Designing a minibinder against the Syd protein

The site on the Syd protein (SUKH-2) from Bacillales poses a mixed chemical problem. Aromatic and other nonpolar side chains on its strands and helices lie beside loops rich in aspartate and glutamate, so a binder has to cover greasy surface while leaving nearby charges in water or giving them partners. All structures and effects described here come from computation, with none measured by experiment.

Target sequence: MSVINSLKEYFETLHNYWNSSYGTLPQVPFDELINPMLYQGEPDEEEYVSWLPKLKETNEDFKAIESDIGLCLHSSIKEYFNSYWFLELQGFFHSKLIHLEPVEPGKDLRNFFVNQKTYEENQGKQLKNIHIGFISPDDLALVINNETGEVLQENFETGELTVIAESLEMLISELRMSK

Starting binder sequence: MKTKEELKKELEELYKKVEELAKGLPDYLPYSPSYVLGYIKMWYKYGGYTREELERLIEKAKKTKRRHKKRQ

Backbone model:
């Protein structure tokens, strides 16, 4: 399974969940300051607006980003950020609520990766695991081993790492809207 | 540029605002208080978000909580 196909399946699951539960498209709080490209219709009286993901028509060239961080990114990470524009990716994986970084129109992708490099360098380390989300309520970081593509949880205080999925596409493909 | 002490104070302030919002909500909600708590911790760790961005997320979480209460 590819990352783009796992995202497609996730968005179908999200759409079906909202349709079954609420009779609507997926909804988020309206934000007048973001690019409305993904919004469907107008905000309702409660300031919520429907949205749909949109397939990206052009691929980001990661060469400039990879030059700035001194690291070639794992293919699954590049595919993740090059597949869809979307406002939400969260779901349950084995009873834990996983949150993955949205790919919103206007997202500063370079800043997202450069900040991680800067953080590791300030700790005297090289960037090796790429932060891509978190797990609640446990407040664990979600990272990808850039060499292997494995998905790990990272303890925020101790830095302890545990493999939770063999790949990003496997993690995404297993997300559910309920425990 | 902020000191460690100033960052820790901001973290505690932001966390306090959101922790109360998270109580008693269902497992899944878009832009939930639990989602915002995660971003506050990632901000503290990486500094990749501005205080203004985090405040905007908190306002979205308040909208989510209000809508949830209204629809019960």
């Amino acid at each position: 399974m590819s990352v783009i196909n796992s995202l497609k399946e996730y968005f179908e699951t999200l759409h079906n969940y909202w349709n079954s539960s609420y009779g609507t498209l997926p909804q988020v709080p309206f934000d007048e300051l973001i690019n409305p490209m993904l919004y469907q219709g107008e905000p309702d009286e409660e300031e919520y607006v429907s949205w749909l993901p949109k397939l990206k028509e052009t691929n980001e060239d990661f060469k400039a980003i990879e030059s700035d961080i001194g690291l070639c990114l794992h293919s699954s990470i590049k595919e993740y950020f090059n597949s869809y524009w979307f406002l939400e990716l969260q779901g349950f994986f084995h009873s834990k609520l996983i949150h993955l970084e949205p790919v919103e129109p206007g997202k500063d992708l370079r800043n997202f990766f450069v900040n991680q490099k800067t953080y590791e360098e300030n700790q005297g380390k090289q960037l090796k695991n790429i932060h891509i989300g978190f797990i609640s309520p446990d407040d664990l970081a979600l990272v990808i081993n850039n060499e292997t593509g494995e998905v790990l949880q990272e303890n925020f205080e101790t830095g302890e790492l545990t493999v939770i999925a063999e790949s990003l596409e496997m993690l995404i493909s297993e997300l559910r809207m309920s425990k | 540029m902020k000191t460690k002490e100033e960052l820790k104070k901001e973290l505690e302030e932001l966390y306090k605002k959101v922790e109360e919002l998270a109580k008693g909500l269902p497992d899944y909600l878009p832009y939930s208080p639990s989602y915002v708590l995660g971003y506050i911790k990632m901000w503290y760790k990486y500094g990749g978000y501005t205080r203004e961005e985090l405040e905007r997320l908190i306002e979205k979480a308040k909208k989510t909580k209000r809508r949830h209460k209204k629809r019960q």

The 72-residue binder meets the site in several places. A loop around its P30 lies against target W18, V28 and P29. Its second helix covers target H131, F134 and F156, and its third helix runs along the acidic target residues D31, D44, E46 and E47. Each design mutates the parent sequence, meaning the best binder found up to that point.

Design 1 makes the mutation Y31F, and the predicted effect on binding is stabilizing. In the binder's loop, tyrosine rests on target V28 and P29 and hydrogen bonds to E104 and the L87 backbone. Phenylalanine keeps the packing without those bonds, while binder Y28 gains a backbone hydrogen bond to target Q90 and binder R66 pairs with target E47. The hydroxyl may not repay the cost of leaving water. Y31F is carried forward.

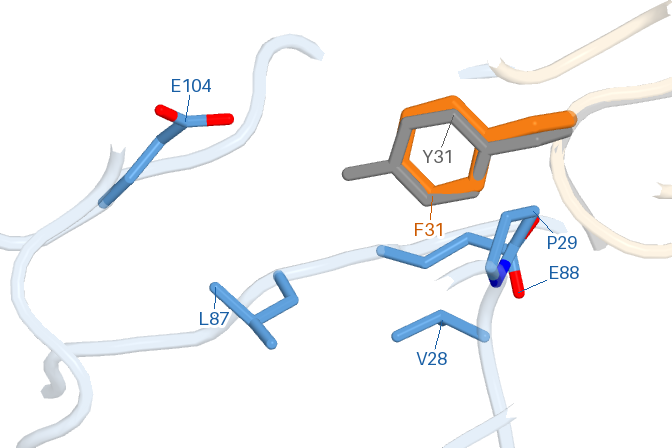
Y31F near target V28, P29, L87 and E104, with the old side chain gray, the new one orange and target residues blue. Here and below, any dashes link polar atoms that lie close in one sampled model; the text follows the consensus of the predictions, so the two can differ.

Design 2 combines F31I, K45G and Y49I and, set against the parent sequence, is predicted to be a far weaker binder. Isoleucine at 31 reaches target P29 but no longer V28. Glycine in the second helix gives up the lysine's salt bridge to target E154 and its contact with F156, and loop position 49 loses its hydrogen bond to target E101. The cost cannot be assigned to any one mutation.

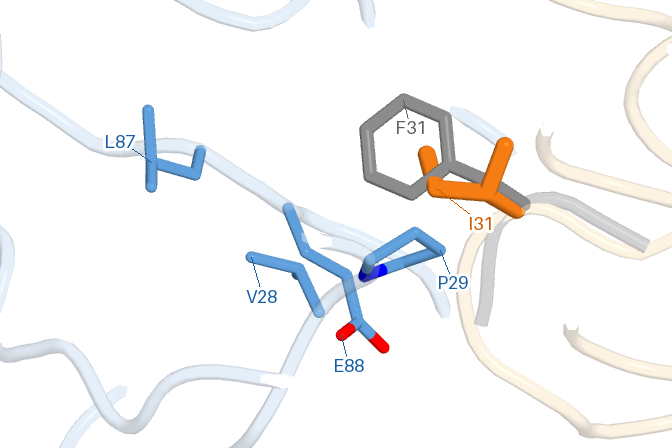
F31I beside target V28, P29, L87 and E88.

Design 3, with Y35F, K41H and K63F, is expected to bind much worse. In the parent, binder Y35 lies on target H99 and F134, binder K41 pairs with target D139, and binder K63 engages target E47 and the F30 backbone. The variant cannot be placed reliably on the target, so the loss of those salt bridges is only a plausible explanation.

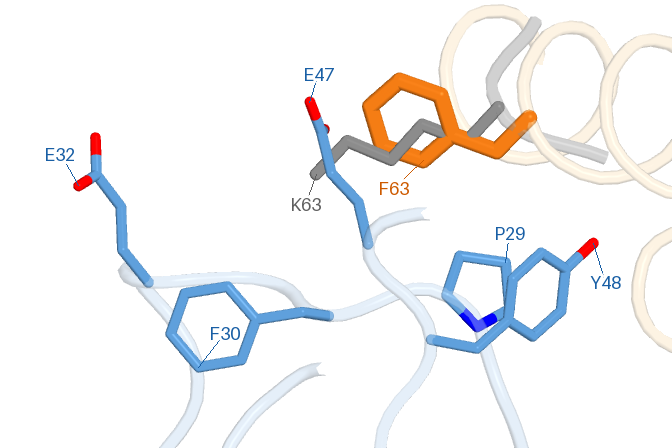
K63F with target P29, F30, E47 and Y48.

Design 4 introduces P30A, K60S and K70V, which are computed to be strongly destabilizing for binding. Alanine loses the loop proline's close fit against target W18, V28 and Y48. On the third helix, serine keeps contact with target P29 but forfeits the salt bridge to D31, and valine hardly reaches target E46. Each replacement is smaller, and any of them may contribute.

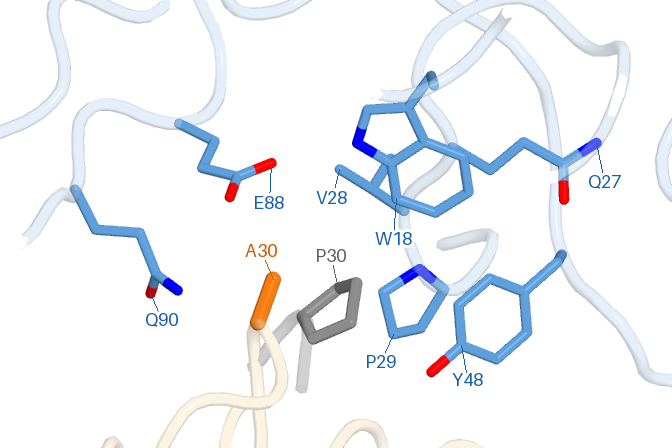
P30A among target W18, V28, Y48, E88 and Q90.

Design 5, carrying L29T, Y39W and R67I, is modelled as a far weaker binder than the parent sequence. Binder L29 only grazes target Q90, but binder Y39 hydrogen bonds to target E101, and binder R67 ties into target Q27, D44 and E46. Isoleucine cannot replace those polar interactions, although no dependable bound structure emerges to show what happens.

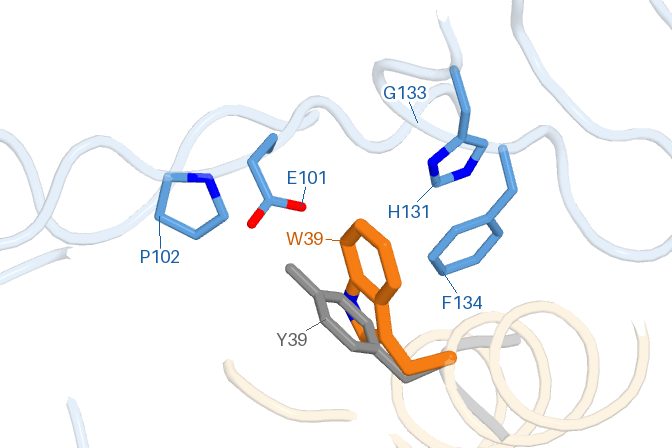
Y39W near target E101, P102 and F134.

Design 6, the G48I variant, is predicted to bind the target better. Glycine, in the loop after the second helix, merely brushes target N115, whereas isoleucine settles against Q116 and H131. The added side chain probably fills an unused patch of surface, and the gain comes even though binder Y39 loses its hydrogen bond to target E101. G48I joins Y31F in the parent sequence.

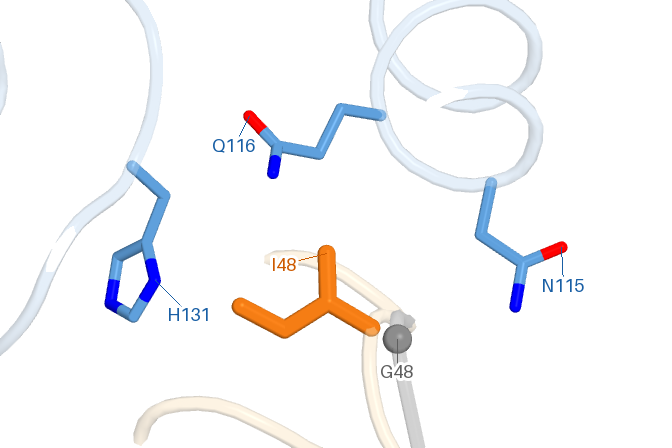
G48I with target N115, Q116 and H131.

Design 7 makes P30Q, M42Y and R71N, and the computed verdict is a large destabilization of binding. Binder M42 nestles among target H131, F134, A141 and F156. Tyrosine there loses F134 and F156, perhaps because a rigid ring adapts less well than a flexible chain. Asparagine at 71 drops the salt bridge to target E46, and glutamine at 30 trades target Y48 for E88 and Q90, so several causes are possible.

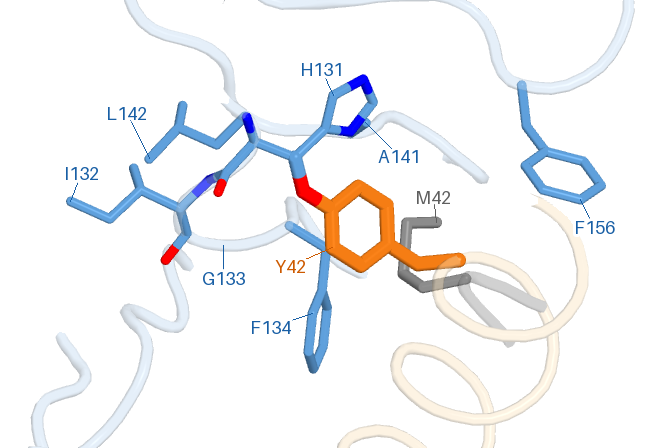
M42Y among target H131, F134, A141 and F156.

Design 8 combines M42A, K45G and Y49I and is expected to be a weaker binder than the parent sequence. Of the methionine's target partners, alanine retains only F134. Glycine again lets go of target F156, and isoleucine of target E101. K45G and Y49I also appear in design 2, which casts suspicion on the pair without separating them.

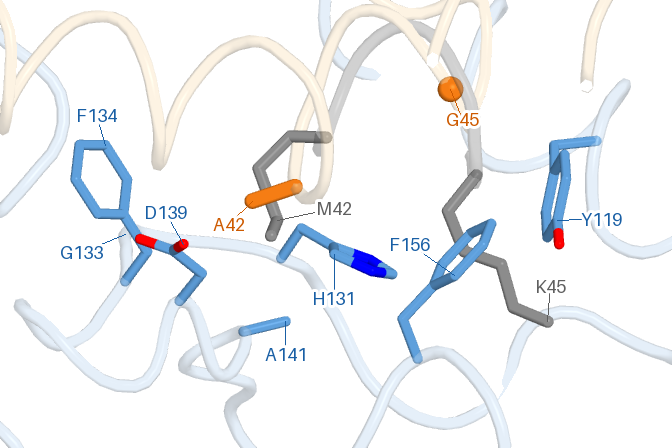
M42A and K45G with target Y119, H131, F134, A141 and F156.

Design 9, P30L alone, binds the target worse in the prediction. Leucine leans on target E88 and Q90 in place of the proline's partners, W18 and Y48. Since the designs with alanine or glutamine here also fall behind, a reasonable inference is that proline's restricted backbone holds the loop in a useful shape.

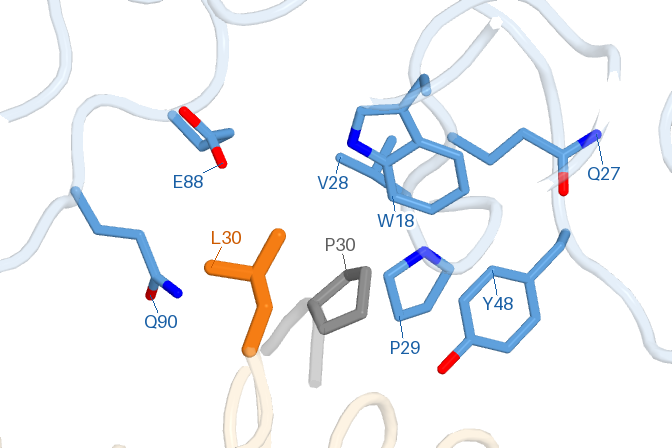
P30L among target W18, Y48, E88 and Q90.

Design 10 isolates Y39W, which is predicted to be strongly destabilizing for binding. On the second helix, tryptophan keeps the tyrosine's contact with target F134 and spreads onto L100, E101, P102 and G133. Meanwhile binder Y35 loses target F134 and binder Y46 loses target A141. The larger ring seems to make its own contacts at the expense of its neighbors' fit.

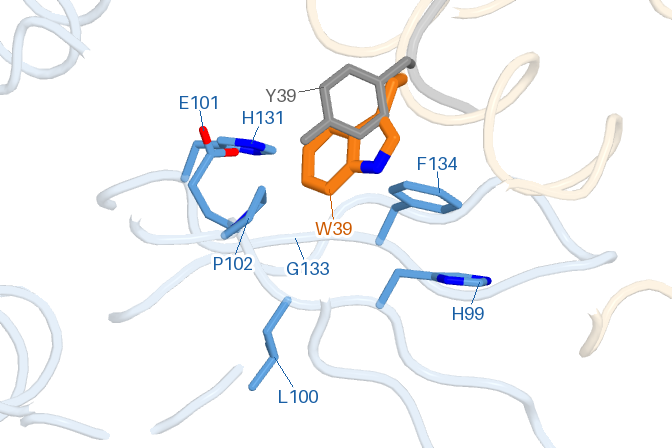
Y39W against target L100, E101, P102, G133 and F134.

Design 11 brings Y39K, K45R and T64V and, compared with the parent sequence, is modelled as a stronger binder. Lysine at 39 still lies on target F134 and adds a salt bridge to E101, so both its carbon chain and its charge find partners. Arginine at 45 gives up a backbone hydrogen bond to target Y119 but keeps F156 and pairs with E120 and E154, despite the nearby positive charge of target K125. Valine at 64, in the third helix, loses a hydrogen bond to target Y48. The new salt bridges are the likeliest source of the gain, though no design tests them separately. All three mutations are carried forward.

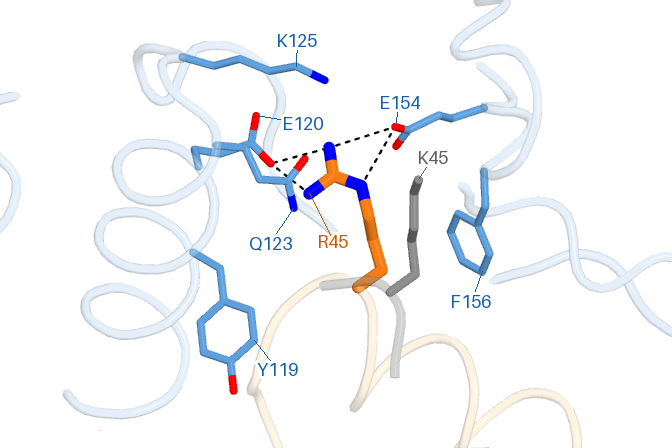
K45R with target Y119, E120, K125, E154 and F156.

Design 12, the F31V variant, is expected to bind about as well as the parent sequence. Valine holds target P29 and loses V28, while contacts appear elsewhere, including binder P30 on target W18. An aromatic ring therefore looks dispensable here, which hints that F31I is not the main cost in design 2. The parent keeps F31.

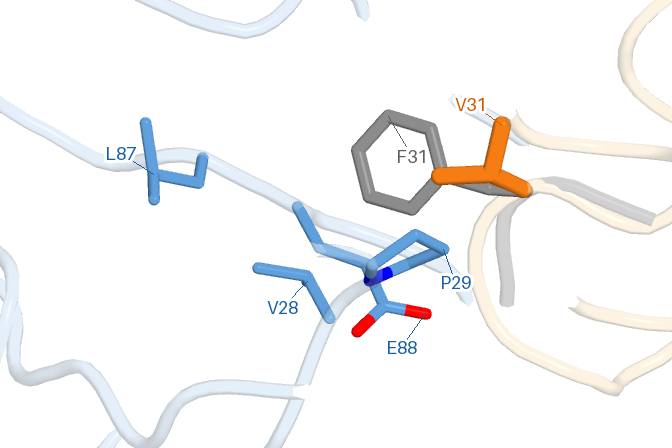
F31V beside target V28, P29, L87 and E88.

Design 13 makes K60N, and the computed effect on binding is neutral. Asparagine still sits against target P29 and D31, with a hydrogen bond to D31 replacing the salt bridge, and binder E53 gains a salt bridge to target K107. An uncharged polar partner for D31 appears sufficient, but with no advantage to it, K60 stays.

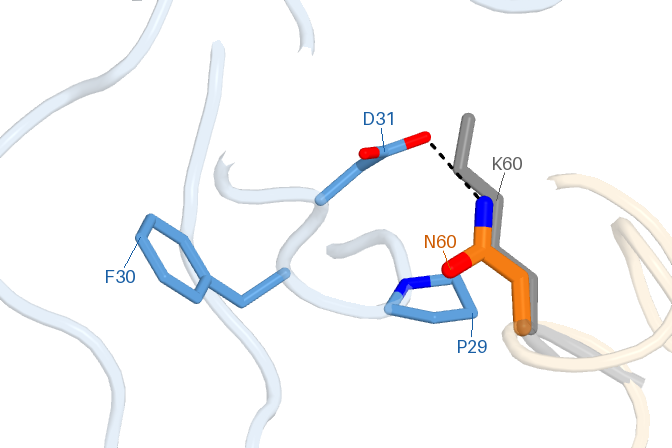
K60N with target P29, F30 and D31.

Design 14, D27N, is predicted to be an equivalent binder to the parent sequence. Aspartate and asparagine both only skim target L97, S136 and P137, suggesting that charge matters little at this peripheral loop position. The mutation is not kept.

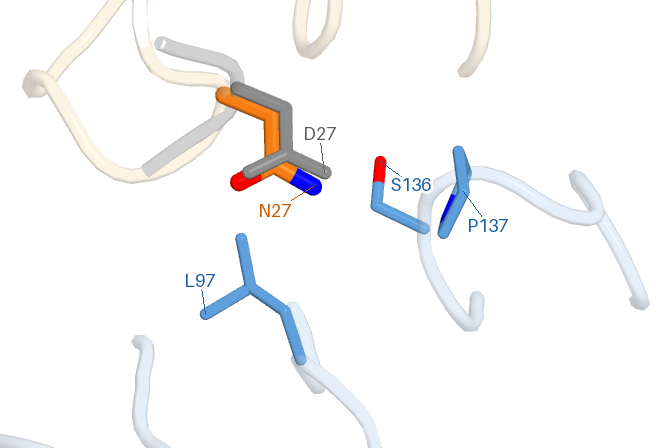
D27N near target L97, S136 and P137.

Design 15, D27E, is modelled as binding the target about equally well. The longer glutamate reaches target L97 and P137, and binder Y28 picks up target F92. These added contacts bring no clear benefit, so D27 remains.

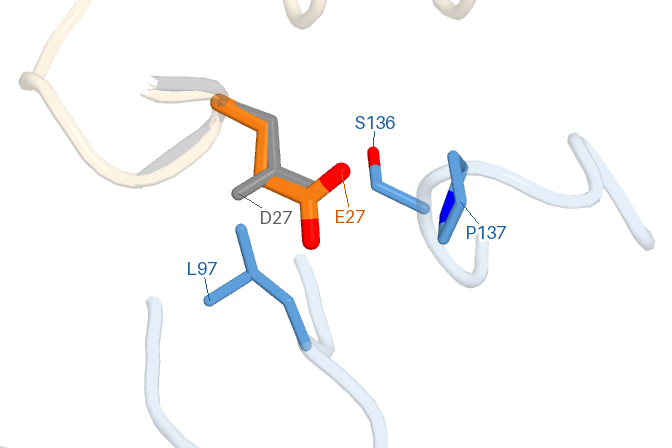
D27E near target L97, S136 and P137.

Design 16 introduces L37F, R67G and R71V, with a large destabilizing effect predicted for binding. Position 37 makes no lasting target contact with either side chain. Removing the third-helix arginines erases their salt bridges to target D44 and E46 and the hydrogen bond to Q27. Valine at 71 finds target Y22, and the binder shifts on the site, suggesting that the arginines help fix its position.

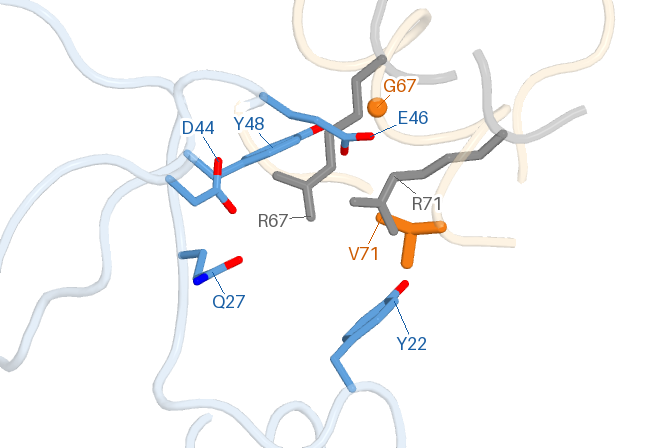
R67G and R71V with target Y22, Q27, D44, E46 and Y48.

Design 17 combines F31V, R67T and K70L and is computed to be a weaker binder than the parent sequence. Threonine still touches target E46 and Y48 but lacks the arginine's salt bridges and hydrogen bond, and leucine at 70 leaves target E46. Because F31V alone is neutral, the loss probably comes from the third-helix mutations.

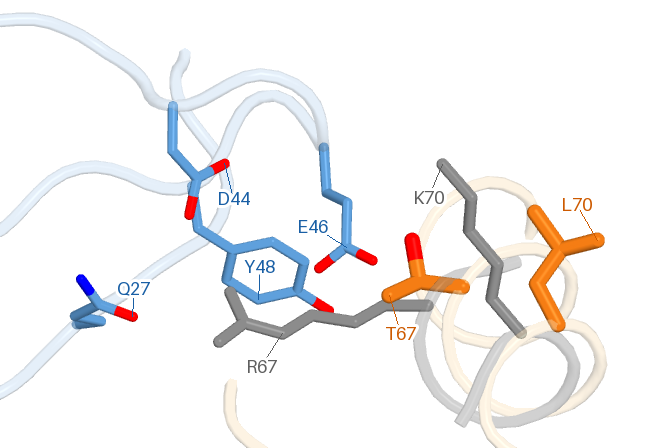
R67T and K70L with target Q27, D44, E46 and Y48.

The best overall is design 11, which carries Y31F, Y39K, K45R, G48I and T64V. It is predicted to bind far better than the starting sequence, and its interface is modelled with confidence.

Final binder sequence: MKTKEELKKELEELYKKVEELAKGLPDYLPFSPSYVLGKIKMWYRYGIYTREELERLIEKAKKVKRRHKKRQ

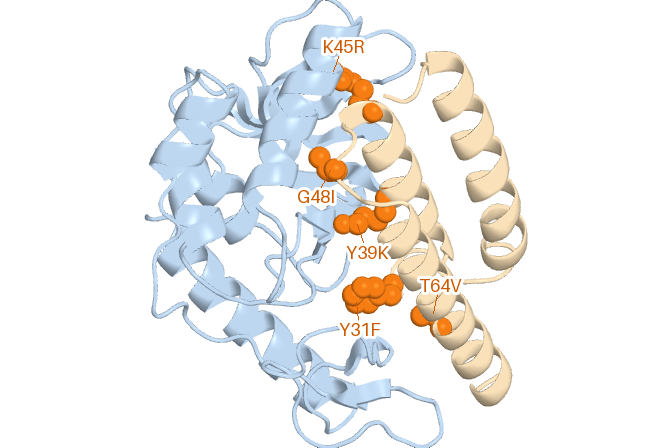
The final complex, with the target pale blue, the binder pale orange and side chains that differ from the start shown as orange spheres.

The predictions favor a binder with well-fitted nonpolar packing bordered by long, positively charged side chains. At the center, binder Y35, M42, Y46 and I48 cover the target surface around H131, F134 and F156, with the most direct evidence supporting a hydrophobic side chain at 48. In the loop before the second helix, they favor proline at 30 and a nonpolar residue at 31, where phenylalanine and valine perform alike.

Around that packing, the favored design pairs binder K39 with target E101, K41 with D139, R45 with E120 and E154, K63 with E47, R67 with D44 and E46, and R71 with E46, while binder Y49 hydrogen bonds to target E101. Support for these pairings comes from combined mutations, so it is firmer for the pattern than for any single pair. Binder positions 27 and 60 tolerate the polar substitutions tried. The predictions argue against tryptophan at 39 and against replacing P30, and, with less certainty about individual positions, against exchanging M42, removing the polar groups at 45 and 49, or stripping positive charge from the end of the third helix.